# Fitting a nanobody to an acidic and aromatic surface

The target, an SMP-30/Gluconolactonase/LRE-like region domain-containing protein from Exiguobacterium, presents aromatic rings beside acidic side chains and exposed backbone. A binder must cover the greasy surfaces while finding partners for the polar groups it takes out of water.

Target sequence: MELHVETLFKMDGFSIIDADLSGDEVIVLVNQDDPVVNWNERTLRLPFHLSSPFIRLLDSETFLVVDVTHEGTPGNAWVIDGRGSILHSFHAGNAIGAVAVNDTGIWIGYADEGVFGEGISTEALVCFSRTGEVLQRYQSDFVRPPTIVDCELLKANQTGVWLCPSIWYDLIHVDSTGRLNKYKTPKLLHDSSALTVRGQVGYFVKDGLLYRWPFGKRERPHIVAKVSGNARGLAEDGRFHFIQIGDYEVSGVQLVNE

Starting nanobody: QVQLVESGGGLVQAGGSLRLSCAASGSTVRKFLMGWYRQAPGKQRELVAVISNNGRTAYADSVEGRSTISSDNAKNTVYLQLSSLKPEDTAVYYCNAATMKPGRGTESSDYWGQGTQVTVSS

In silico complex, binder last:
């Protein structure tokens, strides 16, 4: 197993807040006194205050910004076009810990302060439409879902999501038909910072190391590479399996010779 | 400096009940997601139950319907009531206090007790 790492965006003088990759598209949110979006060759200034936002590509024409909490504004999630026009806004809940997008919708996972708090965040994982309509709720809409206390490690596939919450550390797949599968993770993978899944093999980033673990078998995880920086697993629709987000640089990571 | 002291463990017959107590000092239990974990011989430590400062709870699937976590803020104490005990409930039970996260990029802190042994005989 080899990692191929490709620098996709570089910037001097301003720190990167968050970024996303979809197909050949790169979008980057930068802290330039106000939030600034770099999307290919476009630069867009956002007219609102953000505390700890996420940015995600939705399609070739639009992107999503979600802020961790809602304080003093009518919403904390915005669908924005390439000219900077806000097409939709909605309240996505408080204590947001993860955001993933796929064909089903906008999936939002919540930190434990939200799960044990009030409102929609108590669902732990929610799928929203692009207009903010609730499509699925983890606690309410699934038949006897595994108990979770947070959802901060989230990776989309085409129509469903993989999650690995803290505390019980089950690897859980939620599909578009309302079915769940779970796999107990070994202690070595607990508190991983990033996840992707390829077939029946989980790839976990923990403490700068990439672990390979065939789940559903009696095999131990083992180290296959080093992964630096803030990484996140990407959807299975491009050549990159992880994004790496540094202070001044965004890279795609490709797993080669699996 | 938070200290947690468990009590209430012991030997109990299958089908019986037990109440574990966790007395906290150095801080109020209301600042934490309070929890009970257990570790059987040769197994990983696993969460049994948690309770938050607003009284919301969550339980492991293996004990749901047979356990109750509660707090007494005046005594700064958290309890775990176990009923319909089985031999597989035999473990050392640990109290845990953890700060909750308001979102991404936030760290939490954990404090642990020394544990209390529960043994369920058949």
């Amino acid at each position: 197993m080899e990692l191929h790492v490709e620098t996709l965006f570089k910037m001097d003088g301003f720190s990167i807040i968050d970024a996303d990759l979809s197909g050949d598209e790169v979008i980057v949110l930068v802290n330039q006194d106000d939030p600034v979006v770099n999307w290919n060759e476009r630069t867009l200034r956002l007219p609102f205050h953000l505390s700890s936002p996420f940015i995600r590509l939705l399609d070739s024409e639009t992107f999503l910004v979600v802020d961790v909490t809602h304080e003093g504004t009518p919403g904390n999630a915005w669908v924005i076009d390439g000219r900077g026009s806000i097409l939709h806004s909605f309240h996505a809940g408080n204590a947001i810990g993860a955001v993933a997008v796929n064909d089903t919708g906008i999936w939002i996972g919540y930190a434990d302060e939200g799960v044990f708090g009030e409102g929609i965040s108590t669902e732990a994982l929610v799928c929203f439409s692009r207009t903010g309509e609730v499509l699925q709720r983890y606690q309410s809409d699934f038949v006897r879902p595994p108990t979770i206390v947070d959802c901060e490690l989230l990776k989309a596939n085409q129509t469903g999501v993989w999650l690995c919450p803290s505390i019980w550390y089950d690897l859980i797949h939620v599909d578009s038909t309302g079915r769940l599968n779970k796999y107990k993770t070994p202690k070595l993978l607990h508190d991983s910072s990033a996840l992707t899944v390829r077939g029946q093999v989980g790839y976990f980033v923990k403490d700068g190391l990439l672990y390979r673990w065939p789940f559903g078998k009696r095999e131990r995880p083992h180290i296959v590479a080093k992964v630096s920086g803030n990484a996140r697993g990407l959807a299975e629709d491009g050549r990159f399996h992880f994004i790496q987000i540094g202070d001044y640089e965004v890279s795609g990571v490709q797993l080669v010779n699996e | 400096q938070v200290q947690l002291v468990e009590s209430g463990g012991g030997l109990v017959q299958a089908g019986g009940s037990l109440r574990l107590s966790c007395a906290a000092s150095g801080s109020t239990v209301r600042k934490f997601l309070m929890g009970w974990y257990r570790q059987a011989p040769g197994k990983q430590r696993e969460l049994v139950a948690v309770i938050s400062n607003n009284g919301r709870t969550a339980y492991a699937d293996s004990v749901e319907g047979r356990s109750t976590i509660s707090s007494d803020n005046a005594k700064n104490t958290v309890y775990l009531q176990l009923s319909s005990l089985k031999p597989e409930d035999t473990a050392v039970y640990y109290c845990n206090a953890a700060t909750m996260k308001p979102g991404r990029g936030t760290e939490s802190s954990d404090y642990w007790g020394q544990g209390t042994q529960v043994t369920v005989s058949s």

All structures and binding effects here are computer predictions, not measurements. Numbering is sequential along each chain, and residues belong to the binder unless marked as the target's. Each variant is built on the baseline, the best design so far, and compared with it.

## N54L, R56K and M100S

Given N to L at position 54, R to K at 56 and M to S at 100, the nanobody is expected to bind far worse. In the CDR2 loop, leucine cannot reproduce N54's hydrogen bond to the backbone of target F116, although K56 keeps arginine's contacts. In CDR3, S100 still touches target E113 but leaves target D112. Either loss may contribute.

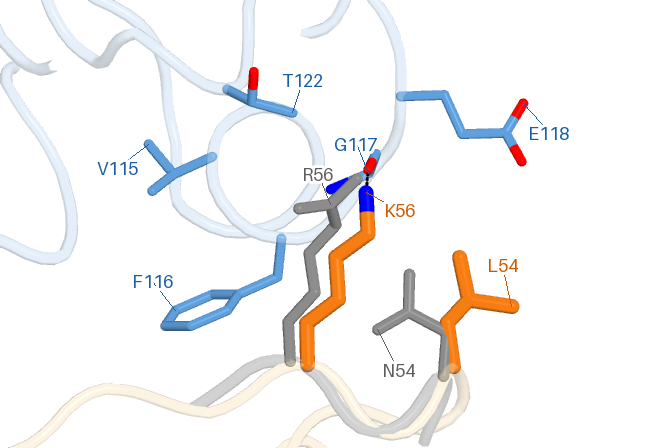
R56K and N54L near target F116 and G117, with old side chains gray, new ones orange and target residues blue. Dashes in these pictures mark polar contacts in a single prediction; the discussion ignores those that don't recur across predictions.

## V50T and G103A

Against the target, V to T at position 50 with G to A at 103 makes for a worse predicted binder. T50 puts a polar group where valine met target F116. A103 presses against target V68, and neighbouring R104 loses its salt bridge to target D18, suggesting that even a methyl group may disturb this loop.

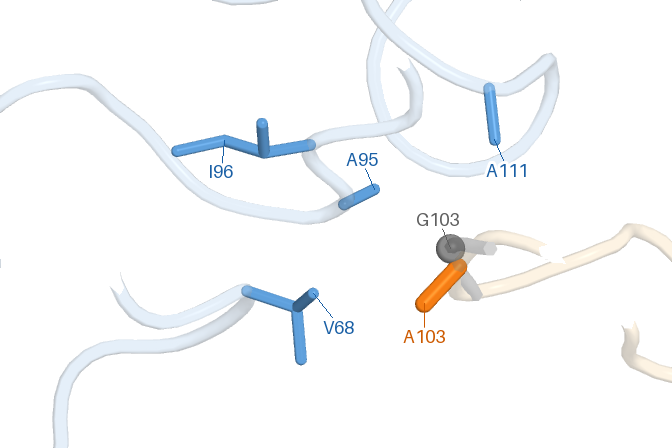
G103A beside target V68, A95, I96 and A111.

## L33F and P102L

Following L to F at position 33 and P to L at 102, the modelled complex is far less stable. F33 reaches target D112 as well as target F116, while L102 loses proline's glancing contacts. These shifts hardly explain so large a drop.

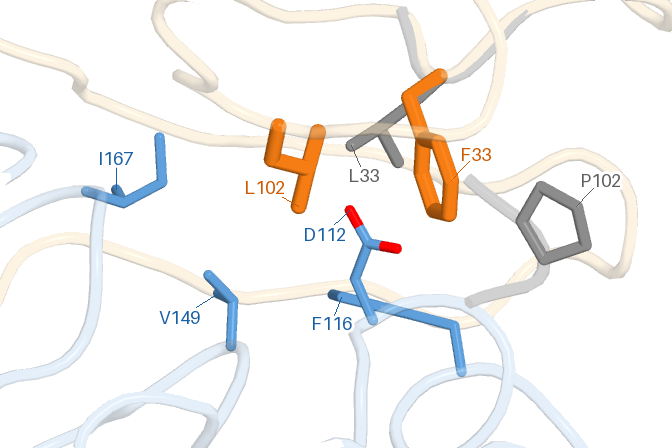
P102L and L33F near target D112 and F116, with the old binder laid onto the new pose.

## V50I, N54H and P102K

With V to I at position 50, N to H at 54 and P to K at 102, the nanobody is predicted to bind about as well. I50 extends to target V149, H54 lies against target G117 and E118, and K102 meets target E113. Binder S52 takes over the hydrogen bond to target F116, while D61 loses one to target T147. The baseline stays.

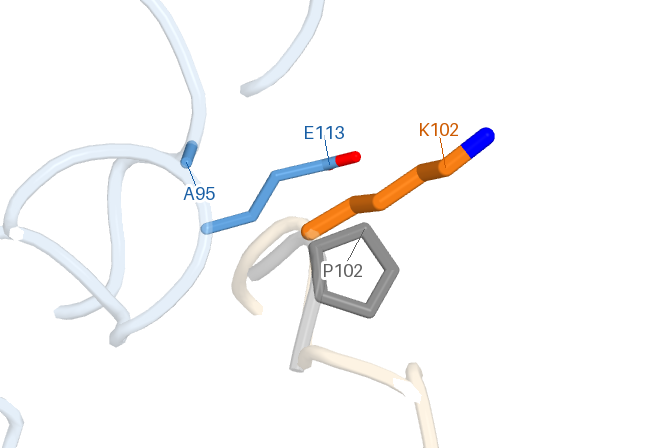
P102K beside target A95 and E113.

## N54H, T57F and K101R

Together, N to H at position 54, T to F at 57 and K to R at 101 make for a better predicted binder. H54 again covers target G117 and E118, with binder S52 bonding to the backbone of target F116. F57 only grazes the target, and R101 preserves lysine's salt bridge to target E152. No replacement can be singled out, and all three enter the baseline.

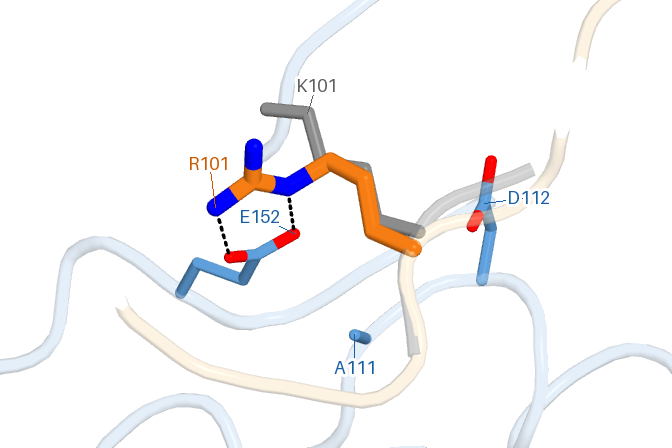
K101R beside target A111, D112 and E152.

## L33S, R101Y and G103L

After L to S at position 33, R to Y at 101 and G to L at 103, the complex is predicted to be far less stable. No reliable binding arrangement emerges. Plausible causes are less cover for target F116, loss of the charge facing target E152, and crowding at 103.

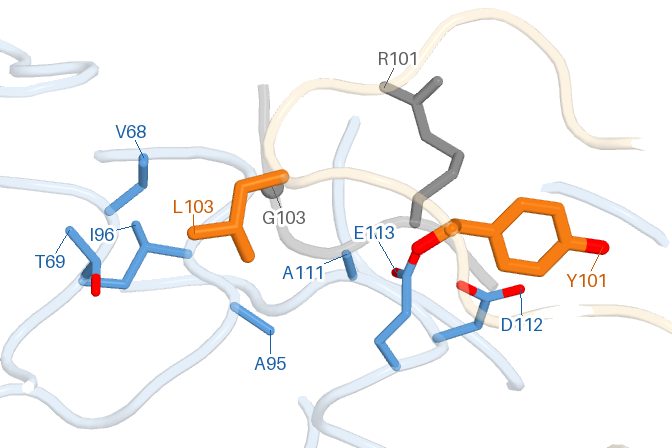
R101Y and G103L near target V68, A111 and D112.

## V50I and P102K

If the binder receives V to I at position 50 and P to K at 102, it is expected to bind much as before. I50 adds target V149 to its contacts and K102 settles against target E113, yet extra contact brings no clear benefit. Neither is kept.

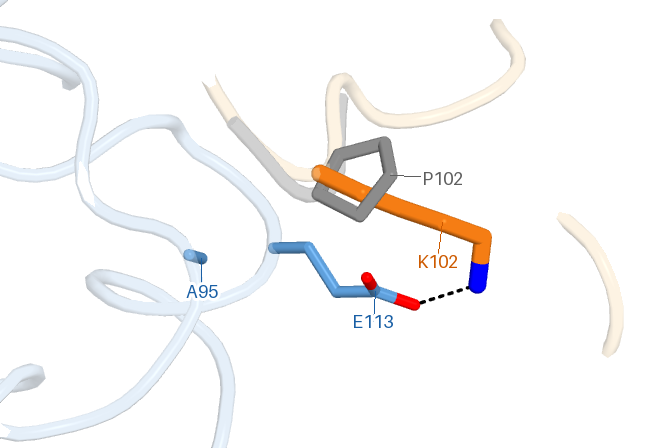
P102K with target A95 and E113.

## R56I and R101N

Combining R to I at position 56 with R to N at 101 makes for a far worse predicted binder, whose placement is uncertain. In the baseline, R56 rests on target F116 and T122 and bonds to the backbone of target V115, while R101 pairs with target E152. Removing both positive charges probably suits this acidic site poorly.

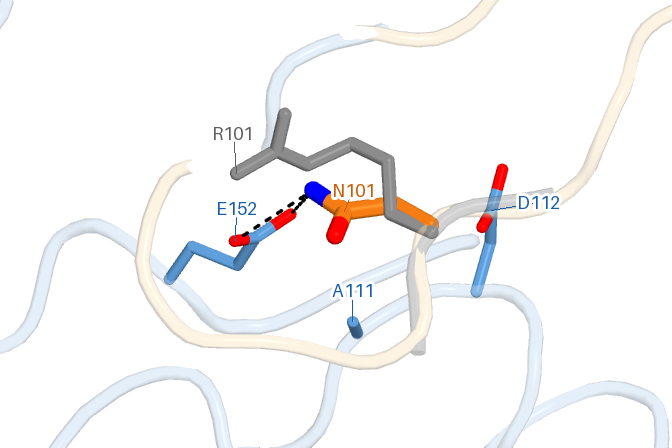
R101N near target A111, D112 and E152.

## R56Q, R101H and G103Y

Following R to Q at position 56, R to H at 101 and G to Y at 103, the computed complex is far less stable. Its geometry is too uncertain to interpret. The same arginines are gone, and a ring replaces the smallest residue, so both charge and crowding are suspects.

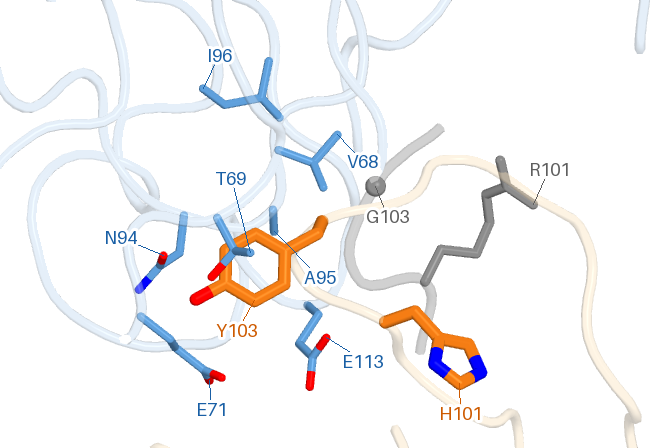
R101H and G103Y near target V68 and E113, with the variant laid onto the baseline's pose.

## F57Y and P102K

Given F to Y at position 57 and P to K at 102, the nanobody is predicted to bind better. Y57 still only brushes target F116. K102 lies against target E113, a plausible charge match, and R104 gains contact with target D18 and S52. Both replacements are kept, though K102's earlier neutral showings caution against crediting it alone.

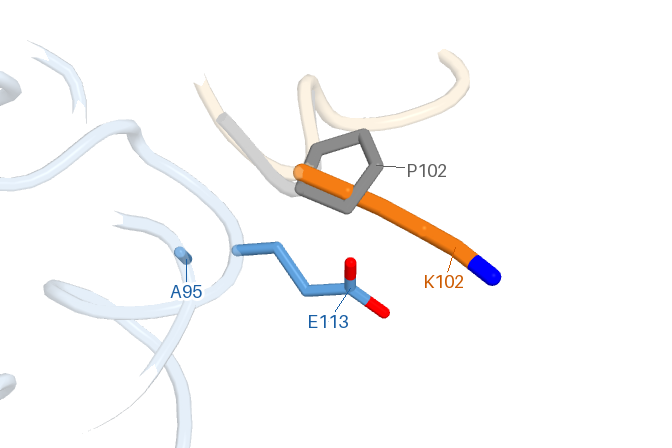
P102K next to target A95 and E113.

## V50H, Y57I and M100L

Against the target, V to H at position 50, Y to I at 57 and M to L at 100 make for a far worse predicted binder. L100 keeps methionine's contacts, and I57 makes no lasting ones. H50 abandons target F116 for target V149 and W168, while binder S52 loses its hydrogen bond and L47 leaves target I167. A polar ring may disrupt this hydrophobic patch.

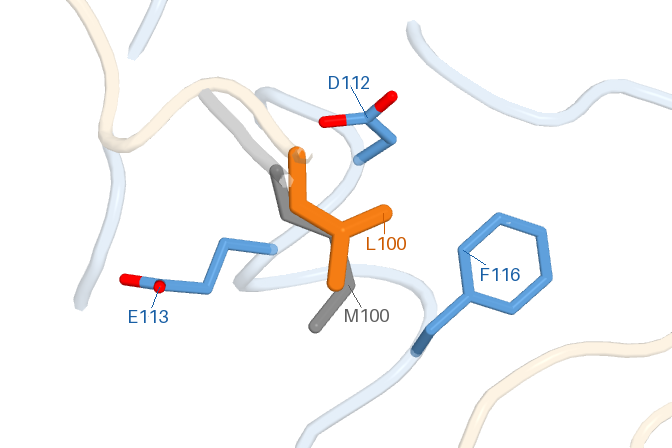
M100L beside target D112, E113 and F116.

## M100N and G103F

After M to N at position 100 and G to F at 103, the modelled complex is far less stable, with no dependable placement of the binder. Baseline G103 skims target V68, A95 and I96, where a phenyl ring probably lacks room.

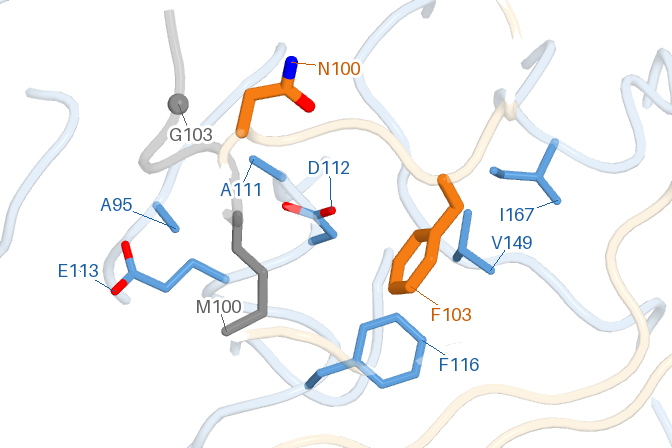
G103F and M100N near target A95, D112 and E113, with the variant laid onto the baseline's pose.

## L33N and R104K

With L to N at position 33 and R to K at 104, the nanobody is predicted to bind far worse. N33 gains a hydrogen bond to target D112, but K104 loses the salt bridge to target D18, and H54 and R56 also lose contacts. Lysine preserves charge, but may be a poor substitute for arginine's longer reach and forked tip.

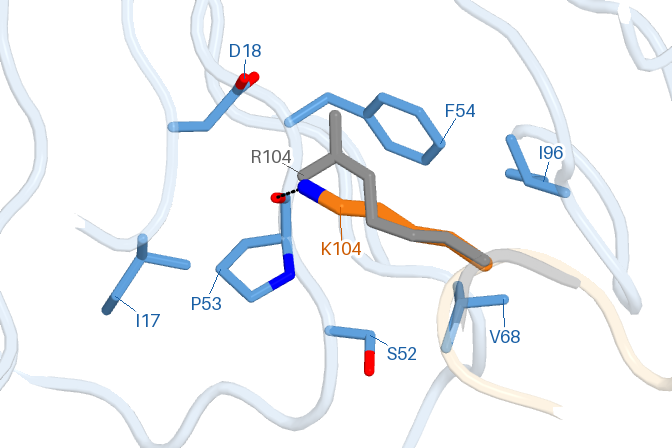
R104K among target D18, P53, F54 and I96.

## Y59K and R101N

Pairing Y to K at position 59 with R to N at 101 makes for a worse predicted binder. Position 59 remains peripheral. N101 keeps its backbone bonds to target D112 and E113, but the salt bridge to target E152 becomes a hydrogen bond, which may explain the decline.

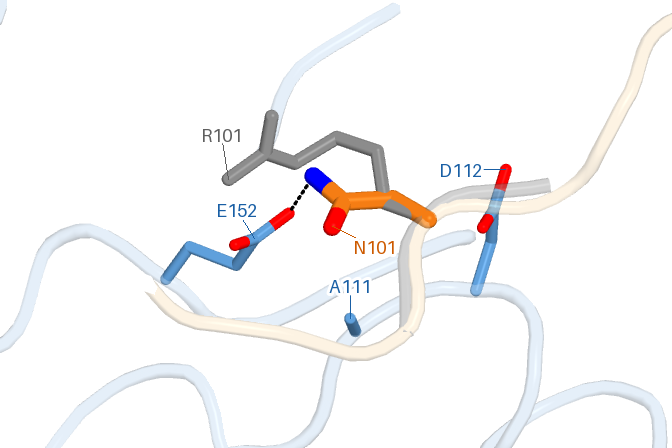
R101N beside target A111, D112 and E152.

## Y59L and R101K

Following Y to L at position 59 and R to K at 101, the complex is predicted to be about equally stable. L59, like tyrosine, only grazes target T147 and W168, and K101 retains the bridge to target E152. Either positive side chain seems adequate here. The baseline is unchanged.

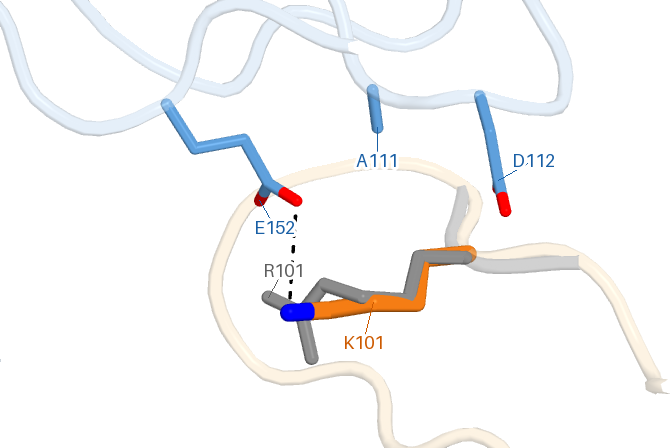
R101K beside target A111, D112 and E152.

## V50I and M100G

If the binder is given V to I at position 50 and M to G at 100, it is expected to bind better. I50 stays on target F116, G100 largely withdraws from target D112 and E113, and L33 now reaches target D112. Since earlier I50 variants bring no gain, glycine may help by letting the loop settle, though it is never tested alone. Both are kept.

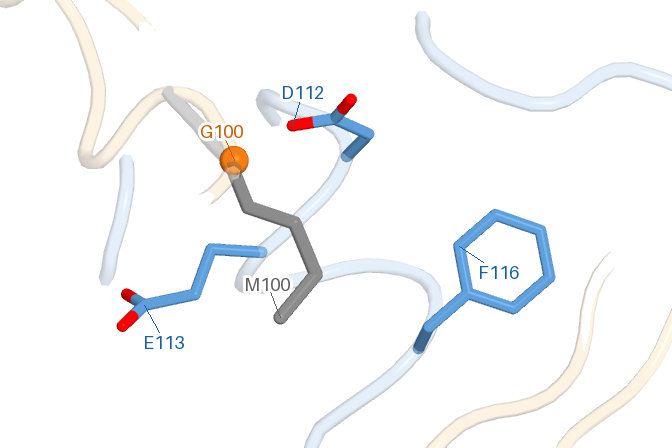
M100G beside target D112, E113 and F116.

## What this target wants

The best design carries I50, H54, Y57, G100, R101 and K102. It is predicted to bind far better than the start, through a confidently modelled interface.

Final sequence: QVQLVESGGGLVQAGGSLRLSCAASGSTVRKFLMGWYRQAPGKQRELVAIISNHGRYAYADSVEGRSTISSDNAKNTVYLQLSSLKPEDTAVYYCNAATGRKGRGTESSDYWGQGTQVTVSS

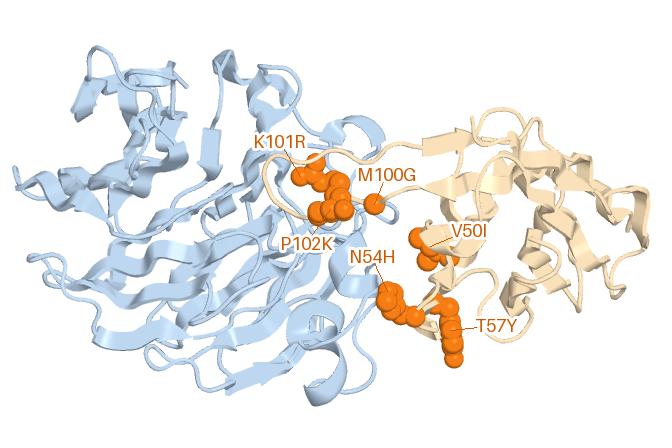
The final complex, with the target pale blue, the binder pale orange and changed side chains as orange spheres.

The predictions favor surrounding target F116 with aliphatic side chains at 33 and 50, supported by binder S52, R56 and A58, with H54 on target G117 and E118. In the framework, L47 and A60 cover target W168, and D61 pairs with target K182.

In CDR3, they favor positive residues facing the acids: arginine or lysine at 101 for target E152, lysine at 102 beside target E113, and arginine at 104 for target D18. Backbone hydrogen bonds from 101 and 104 anchor the loop, and position 100 needs no side chain.

They disfavor enlarging G103, neutralizing 101, replacing L33 and putting polar residues at 50. Because the replacements always come in groups, each preference remains an inference.